The target is a DUF2513 domain-containing protein from Pseudomonas: MTTSNIKRFDELTGQILGVLYESFPVPRVLLLKDLISDGISFDERVGFDVPNENGEFLFACIDWLTESGYLRFQSKIQATGYSECVLTAKGLEVLKATPDSLSTESSLGEQLIDASKTGAKSLIGDLAGQALSIGVKFATNHLGLPG

The starting design is a 70-residue minibinder: SREERVRREARELLEEMREFEEELGPIDYKLLFGVPDLSEVARILLEPNAEEEILRIMRRQFRHFAERRQ

This is the structural model for those sequences.
């Protein structure tokens, strides 16, 4: 039995966005080994470590977030991670939001940092889902009509 | 300084890779690192904010690869 892909994606997204919010505007590395515990396996055919299913899923998450305009990076490195990651304007704006549903003075980004410190995966995923919902509305409004 | 040491080690790794290619044939950089060529490896390892942990991982991967070819 495995957790659903959307749930896995939301939890990883929250972790990624949280660490990048904490480091903004300073670019930082996203290392596979820091985000998941079992993403690399030695492949006897090639003779070195390669991403396994978990590692490939993480890479798919980061690639999607990049393509969707939440972060940028300089280099994607096999079995290693992404160099020089930083939030985009869209990513930052989404995480600076303070949704009424949370009834706090803290931004989504601050709440992601706090939730990550406690390891509250369900809360991390929920906060990420809220962030992505705001980002969709941002992109839709931008692609809509002038004015 | 630590920054000077990391840069020196990065240059040493790049020279090891260049020497490997001269003696034993081309490295498949896409397979090994997901990058197109040695110039991209150099850029990753020597840019101003280069991360020491990336150097450690790339060096380990290259050395595993090189041991299999020798």

The site consists mostly of strands and loops. Target Phe48 meets binder helices 2 and 4, target Ile77 meets helices 3 and 4, and target Val29 and Leu31 offer more nonpolar surface. The target's charges here include Lys33, Glu44, Asp49 and Glu84.

All structures and effects on binding are computed, not measured, and reflect how a model judges the interface. Each variant is built on the template, meaning the best design so far.

Binder Leu31, in helix 2, rests against target Val46 and Phe48. Is p.Leu31Glu predicted to be neutral for binding? Yes, neutral, so leucine stays. Glutamate loses Val46 but still meets Phe48, while binder His64 picks up target Phe42. The nonpolar stem of glutamate may stand in for part of the leucine.

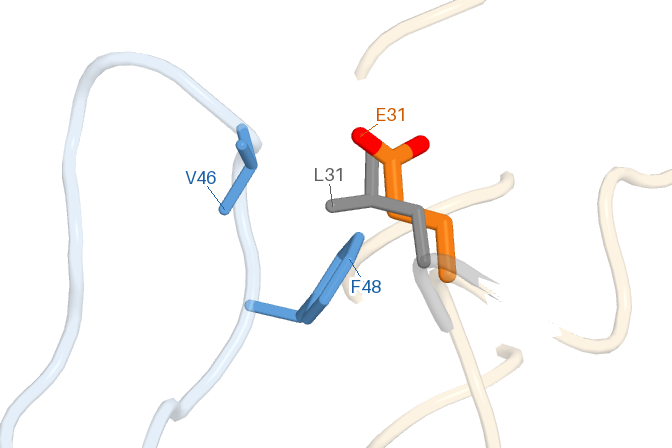
Binder p.Leu31Glu beside target Val46 and Phe48, with the old side chain in gray, the new one in orange and target residues in blue. Only one of the repeated predictions is pictured each time, with dashes for its possible hydrogen bonds; the text goes by what most predictions agree on, which may be fewer bonds.

Binder Ile54, in helix 4, sits against target Val29 and Ile77. Would you expect p.Ile54Tyr to improve on the template? It is predicted to be a large step backward, and is dropped. The binder can no longer be placed reliably, so there are no new contacts to read. A tyrosine ring may be too bulky for this nonpolar spot.

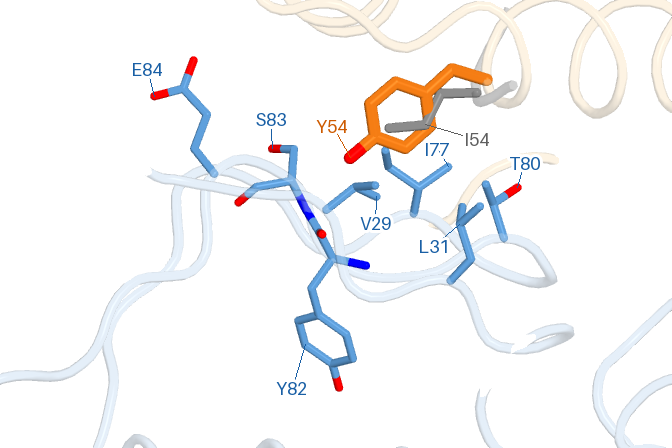
Binder p.Ile54Tyr among target residues including Val29, Leu31 and Ile77.

Farther along helix 4, binder His64 leans on target Phe48. Does p.His64Gly represent an improvement in modelled binding? Yes, and this variant becomes the template. Gly64 only grazes target Val46 and Gly47, but binder Gln61 now reaches Phe48 and binder Arg68 reaches Val46. Meanwhile, binder Leu31 loses Val46, and Arg68 loses its salt bridge to target Glu44. Removing the ring may let the helix settle more comfortably against the target.

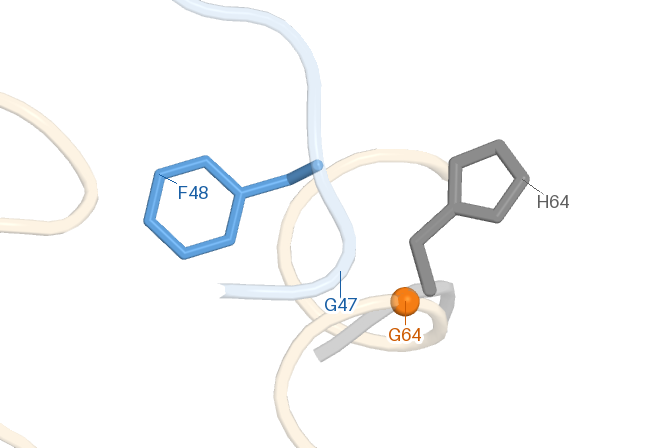
Binder p.His64Gly beside target Gly47 and Phe48.

Next door, binder Phe65 also contacts target Phe48. Is p.Phe65Tyr a neutral change? No, it is predicted to be beneficial, and it joins Gly64 in the template. Tyrosine meets the same Phe48, so the contacts do not explain the gain. Perhaps its hydroxyl suits a partly exposed edge while the ring preserves aromatic packing.

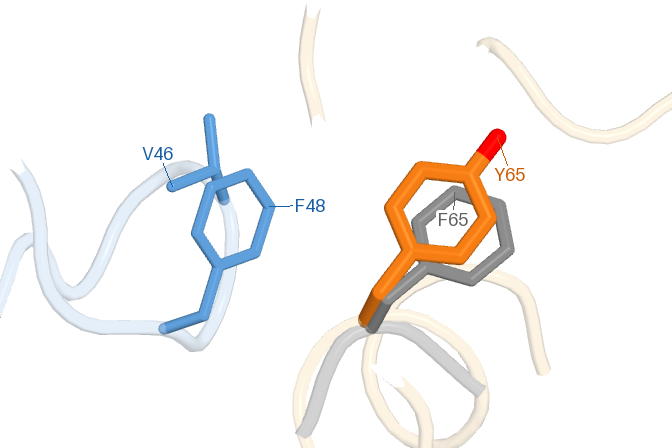
Binder p.Phe65Tyr beside target Val46 and Phe48.

Binder Glu47, in the loop between helices 3 and 4, touches target Glu84, another negative side chain. Is p.Glu47Asp predicted to improve on the template? No, the two are roughly equal, and glutamate stays. The shorter aspartate gives up the packing yet remains near Glu84, so any repulsion probably persists.

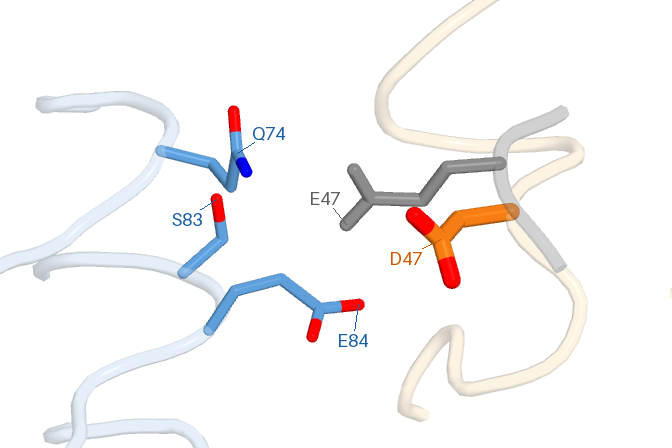
Binder p.Glu47Asp near target Gln74, Ser83 and Glu84.

In the same loop, binder Asn49 just brushes target Glu84. Does p.Asn49Arg bring an improvement? No, predicted binding is neither better nor worse, and the template is unchanged. Arginine lies against target Val26 and Pro27 without forming a salt bridge to Glu84. These contacts may be too peripheral to repay restraining a long, flexible side chain.

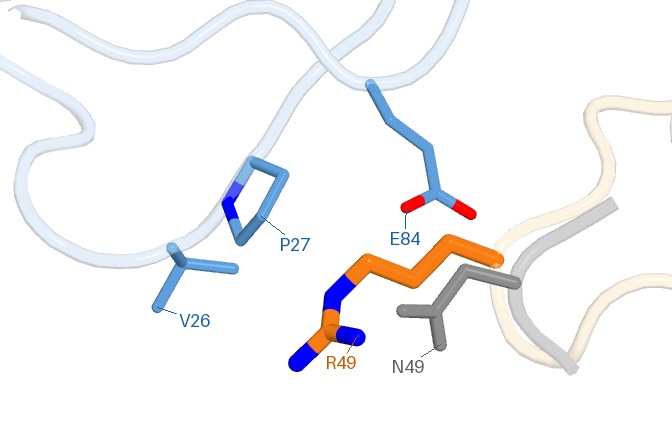
Binder p.Asn49Arg near target Val26, Pro27 and Glu84.

Binder Asn49, with its faint contact to target Glu84, can also be made nonpolar. Is p.Asn49Leu neutral as far as computed binding goes? Yes, so asparagine remains. Leucine rests on target Pro27 and Glu84. Two quite different side chains add contacts here without benefit, suggesting that this position contributes little.

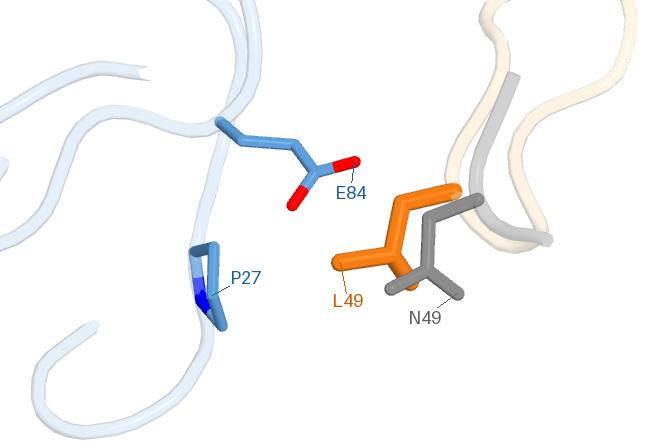
Binder p.Asn49Leu near target Pro27 and Glu84.

Binder Gln61, in helix 4, lies against target Phe48 and Asp49 and hydrogen-bonds to the Asp49 backbone. Would you expect p.Gln61His to outdo the template? The prediction is roughly equal, and glutamine is kept. Histidine touches both residues and makes its own hydrogen bond to Asp49, so it seems able to do much the same job.

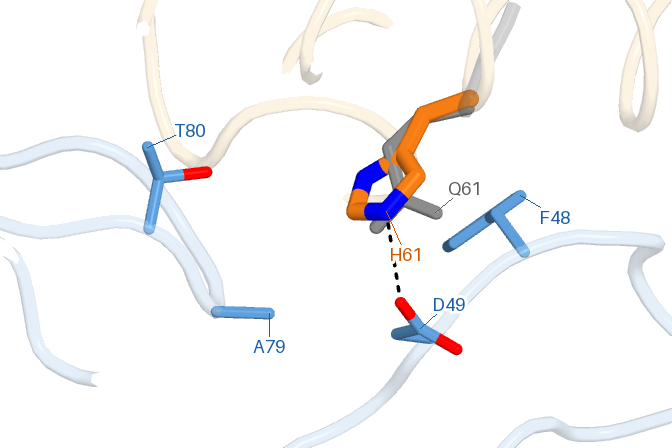
Binder p.Gln61His with target Phe48, Asp49, Ala79 and Thr80.

In the current template, binder Arg43 of helix 3 hydrogen-bonds to target Ser75. Does p.Arg43Lys improve predicted binding? No, it is neither better nor worse, and arginine stays. Lysine keeps the positive charge but loses the bond and only skims target Gln74. That bond is probably worth little, as is common where water competes for the same groups.

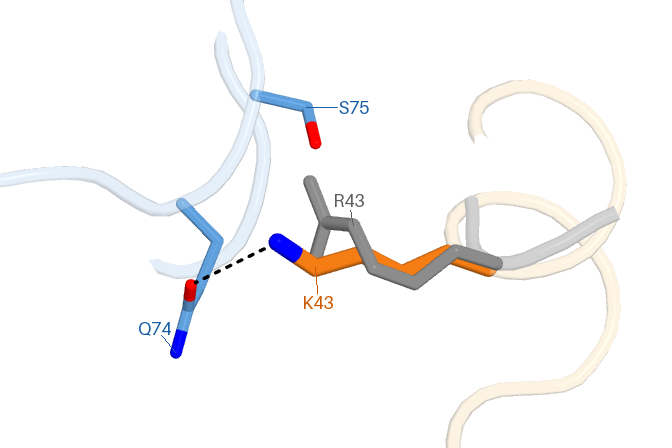
Binder p.Arg43Lys beside target Gln74 and Ser75.

Binder Arg43 bonds to target Ser75, binder Gln61 engages target Phe48 and Asp49, and binder Tyr65 rests on Phe48. Are p.Arg43Met, p.Gln61Met and p.Tyr65Glu neutral together? No, they are predicted to be severely detrimental, and none is kept. No dependable arrangement of the complex emerges. Losing hydrogen bonds while swapping an aromatic ring for a charge could explain this, but the blame cannot be pinned on one substitution.

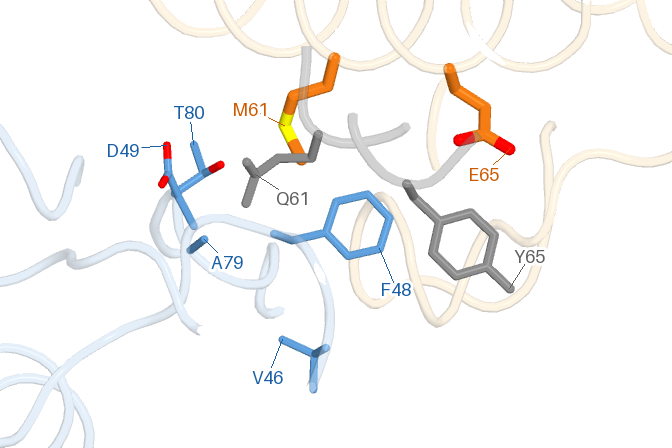
Binder p.Gln61Met and p.Tyr65Glu near target residues including Val46, Phe48 and Asp49.

Now consider binder Tyr65 alone, with its ring against target Phe48. Is p.Tyr65Ile predicted to improve on the template? No, it is a step backward, so tyrosine stays. Isoleucine still touches Phe48, but a short, branched side chain probably covers it less well than a flat ring does.

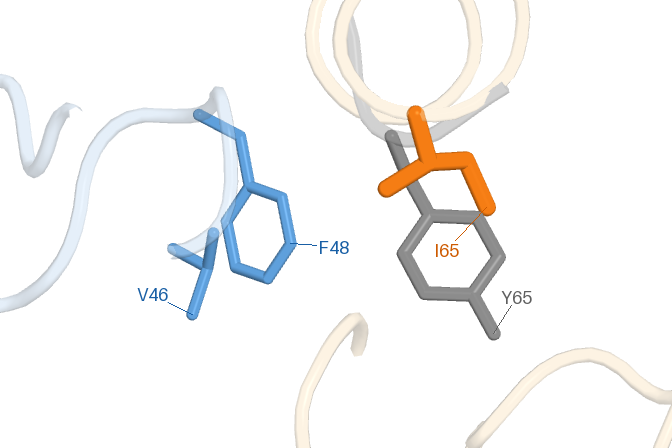
Binder p.Tyr65Ile beside target Val46 and Phe48.

Binder Glu51, in the loop before helix 4, touches target Val29, and binder Ile54 touches target Val29 and Ile77. Near the end of that helix, binder Arg68 lies along target Val46 and Gly47 and hydrogen-bonds to the backbone of target Glu44. Do p.Glu51Pro, p.Ile54Leu and p.Arg68Lys together represent an improvement? Yes, predicted binding improves, and all three enter the template.

Pro51 keeps Val29, while Leu54 keeps Val29 and trades Ile77 for target Leu31. Lys68 retains the backbone bond and lies along target Arg45 and Val46, and binder Arg43 now rests on target Gln74. Proline may stiffen the loop, and leucine generally suits a helix better than isoleucine, but their separate contributions are unknown.

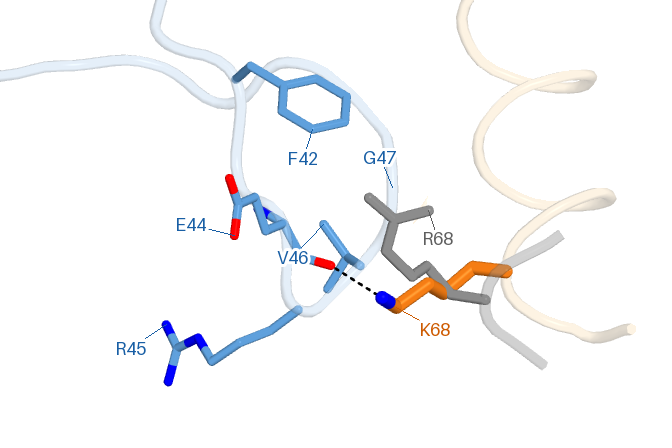
Binder p.Arg68Lys with target residues including Glu44, Arg45, Val46 and Gly47.

In this template, binder Arg43 meets target Gln74, and binder Leu54 meets target Val29 and Leu31. Binder Glu53, in helix 4, touches target Leu31 and Lys33, forming a salt bridge with the latter. Is the combination of p.Arg43Tyr, p.Glu53Asp and p.Leu54Ile neutral? No, it is computed to be detrimental and is set aside. Tyr43 keeps Gln74 and Asp53 keeps its partners and salt bridge, but Ile54 misses target Leu31. That lost packing is one possible cause, although the other substitutions could contribute.

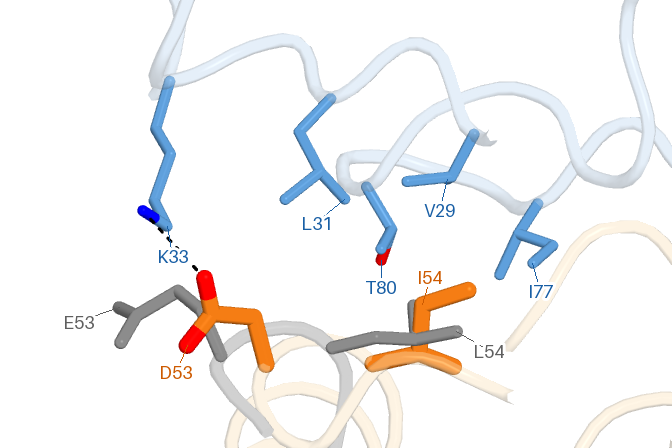
Binder p.Leu54Ile and p.Glu53Asp near target residues including Val29, Leu31 and Lys33.

Suppose only binder Arg43, resting on target Gln74, is replaced. Would you expect p.Arg43Tyr to improve on the template? It is predicted to be roughly equal and is not adopted. Tyrosine keeps Gln74 and adds packing and a hydrogen bond with target Glu84, while binder Leu54 loses target Leu31. Gain and loss may cancel. The previous setback therefore seems to involve the substitutions at binder positions 53 or 54.

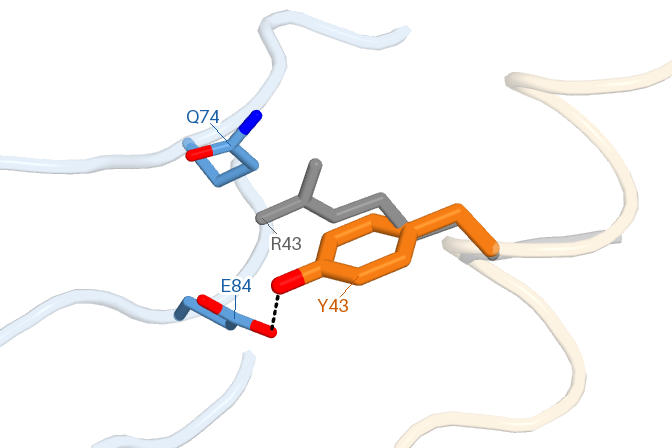
Binder p.Arg43Tyr beside target Gln74 and Glu84.

Binder Met58, in helix 4, lies against target Ile77, while binder Arg43 meets target Gln74 and binder Glu53 meets target Leu31 and Lys33. Does a variant with p.Arg43Tyr, p.Glu53Asp and p.Met58Tyr improve modelled binding? No, it is a large regression, and the template stands. Tyr43 again bonds to target Glu84, Asp53 keeps the salt bridge but loses target Leu31, and Tyr58 still touches Ile77. These contacts hardly explain so large a fall. A rigid ring may fit poorly where methionine can bend, and aspartate may be too short, but neither is tested alone.

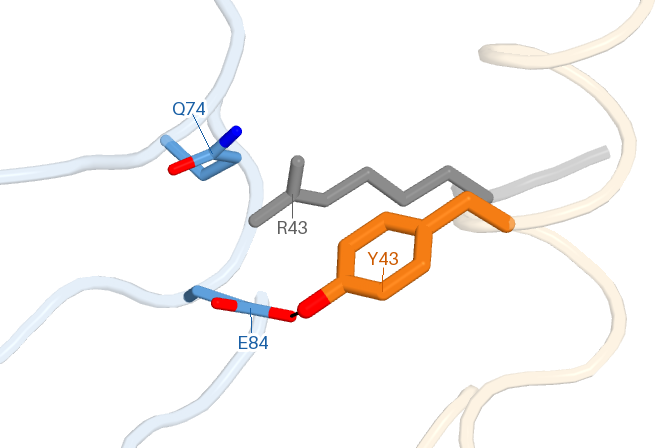
Binder p.Arg43Tyr in the combined variant, with target Gln74 and Glu84.

Binder Gln61 still contacts target Phe48 and Asp49, with a hydrogen bond to the Asp49 backbone. Is p.Gln61Glu a neutral change? No, it is predicted to be highly detrimental and is discarded. The binder's placement becomes uncertain. Although glutamate has nearly the shape of glutamine, its charged side chain cannot donate a hydrogen bond and would probably repel Asp49.

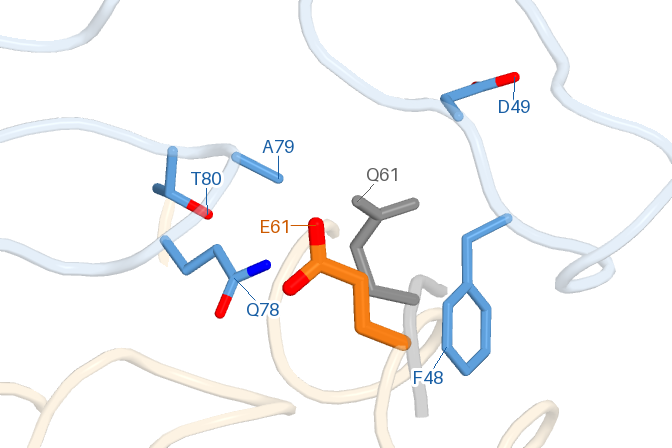
Binder p.Gln61Glu among target residues including Phe48, Asp49 and Thr80.

Another substitution removes the side chain that binder Gln61 lays against target Phe48 and Asp49. Is p.Gln61Gly predicted to improve on the template? No, it is a step backward, and glutamine stays. Glycine scarcely reaches Phe48 and loses Asp49 altogether. The penalty is smaller than with glutamate, suggesting that a gap here costs less than a negative charge.

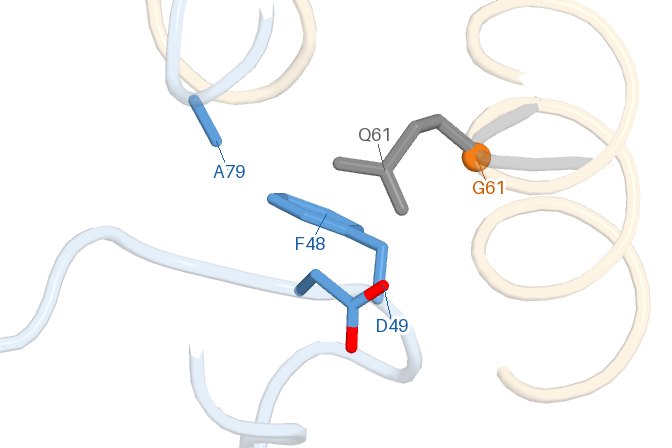
Binder p.Gln61Gly with target Phe48, Asp49 and Ala79.

In helix 3, binder Glu40 hydrogen-bonds to target Ser75, and binder Ile44 touches target Ser75 and Ile77. In helix 4, binder Ile57 touches target Thr80. Do p.Glu40Asp, p.Ile44Leu and p.Ile57Leu together improve predicted binding? No, they bring a regression and are not kept. Asp40 has no stable partner on the target, and Leu44 retains only Ile77. Leu57 adds target Lys33, while binder Leu54 loses target Leu31. A looser hold on Ser75 may matter, though this variant cannot separate the effects.

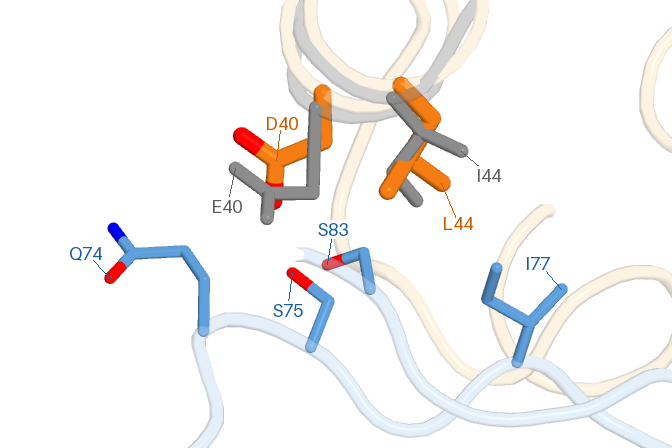
Binder p.Ile44Leu and p.Glu40Asp near target Gln74, Ser75, Ile77 and Ser83.

The best design overall carries p.Glu51Pro, p.Ile54Leu, p.His64Gly, p.Phe65Tyr and p.Arg68Lys. Its interface is modelled with confidence, and its predicted binding is far better than that of the starting design.

Its sequence is: SREERVRREARELLEEMREFEEELGPIDYKLLFGVPDLSEVARILLEPNAPEELLRIMRRQFRGYAEKRQ

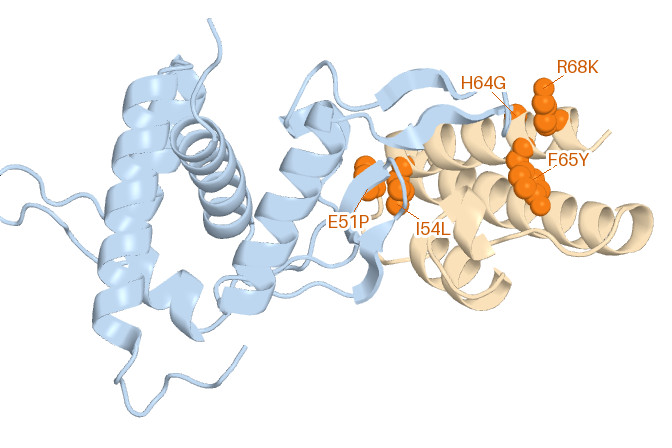
The whole final complex, with the target in pale blue, the binder in pale orange and side chains that differ from the start as orange spheres.

The predictions favor a binder that surrounds target Phe48 without crowding it. Binder Leu31, Leu32, Gln61 and Tyr65 share that task, although position 31 also accepts glutamate. Position 65 does best with tyrosine, and position 64 does better with glycine than with histidine. Position 61 calls for a side chain that can both pack and donate a hydrogen bond toward target Asp49, such as glutamine or histidine.

Over target Val29, Leu31, Ile77 and Thr80, the favored design uses nonpolar, nonaromatic residues: binder Ile44, Pro51, Leu54, Ile57 and Met58. Around them, binder Glu40 bonds to target Ser75, binder Glu53 pairs with target Lys33, and binder Lys68 bonds to the backbone of target Glu44. Support for these choices comes mostly from combined substitutions. The backbone of binder residues 31 to 33 also bonds to target Gln78, an interaction whose value is untested.

The predictions argue against tyrosine at binder position 54, a negative charge or glycine at 61 and isoleucine at 65. Less certainly, they discourage a ring at 58 and shorter acids at 40 and 53. Binder positions 43, 47 and 49 tolerate the single substitutions tried, but even added contacts there bring no predicted gain.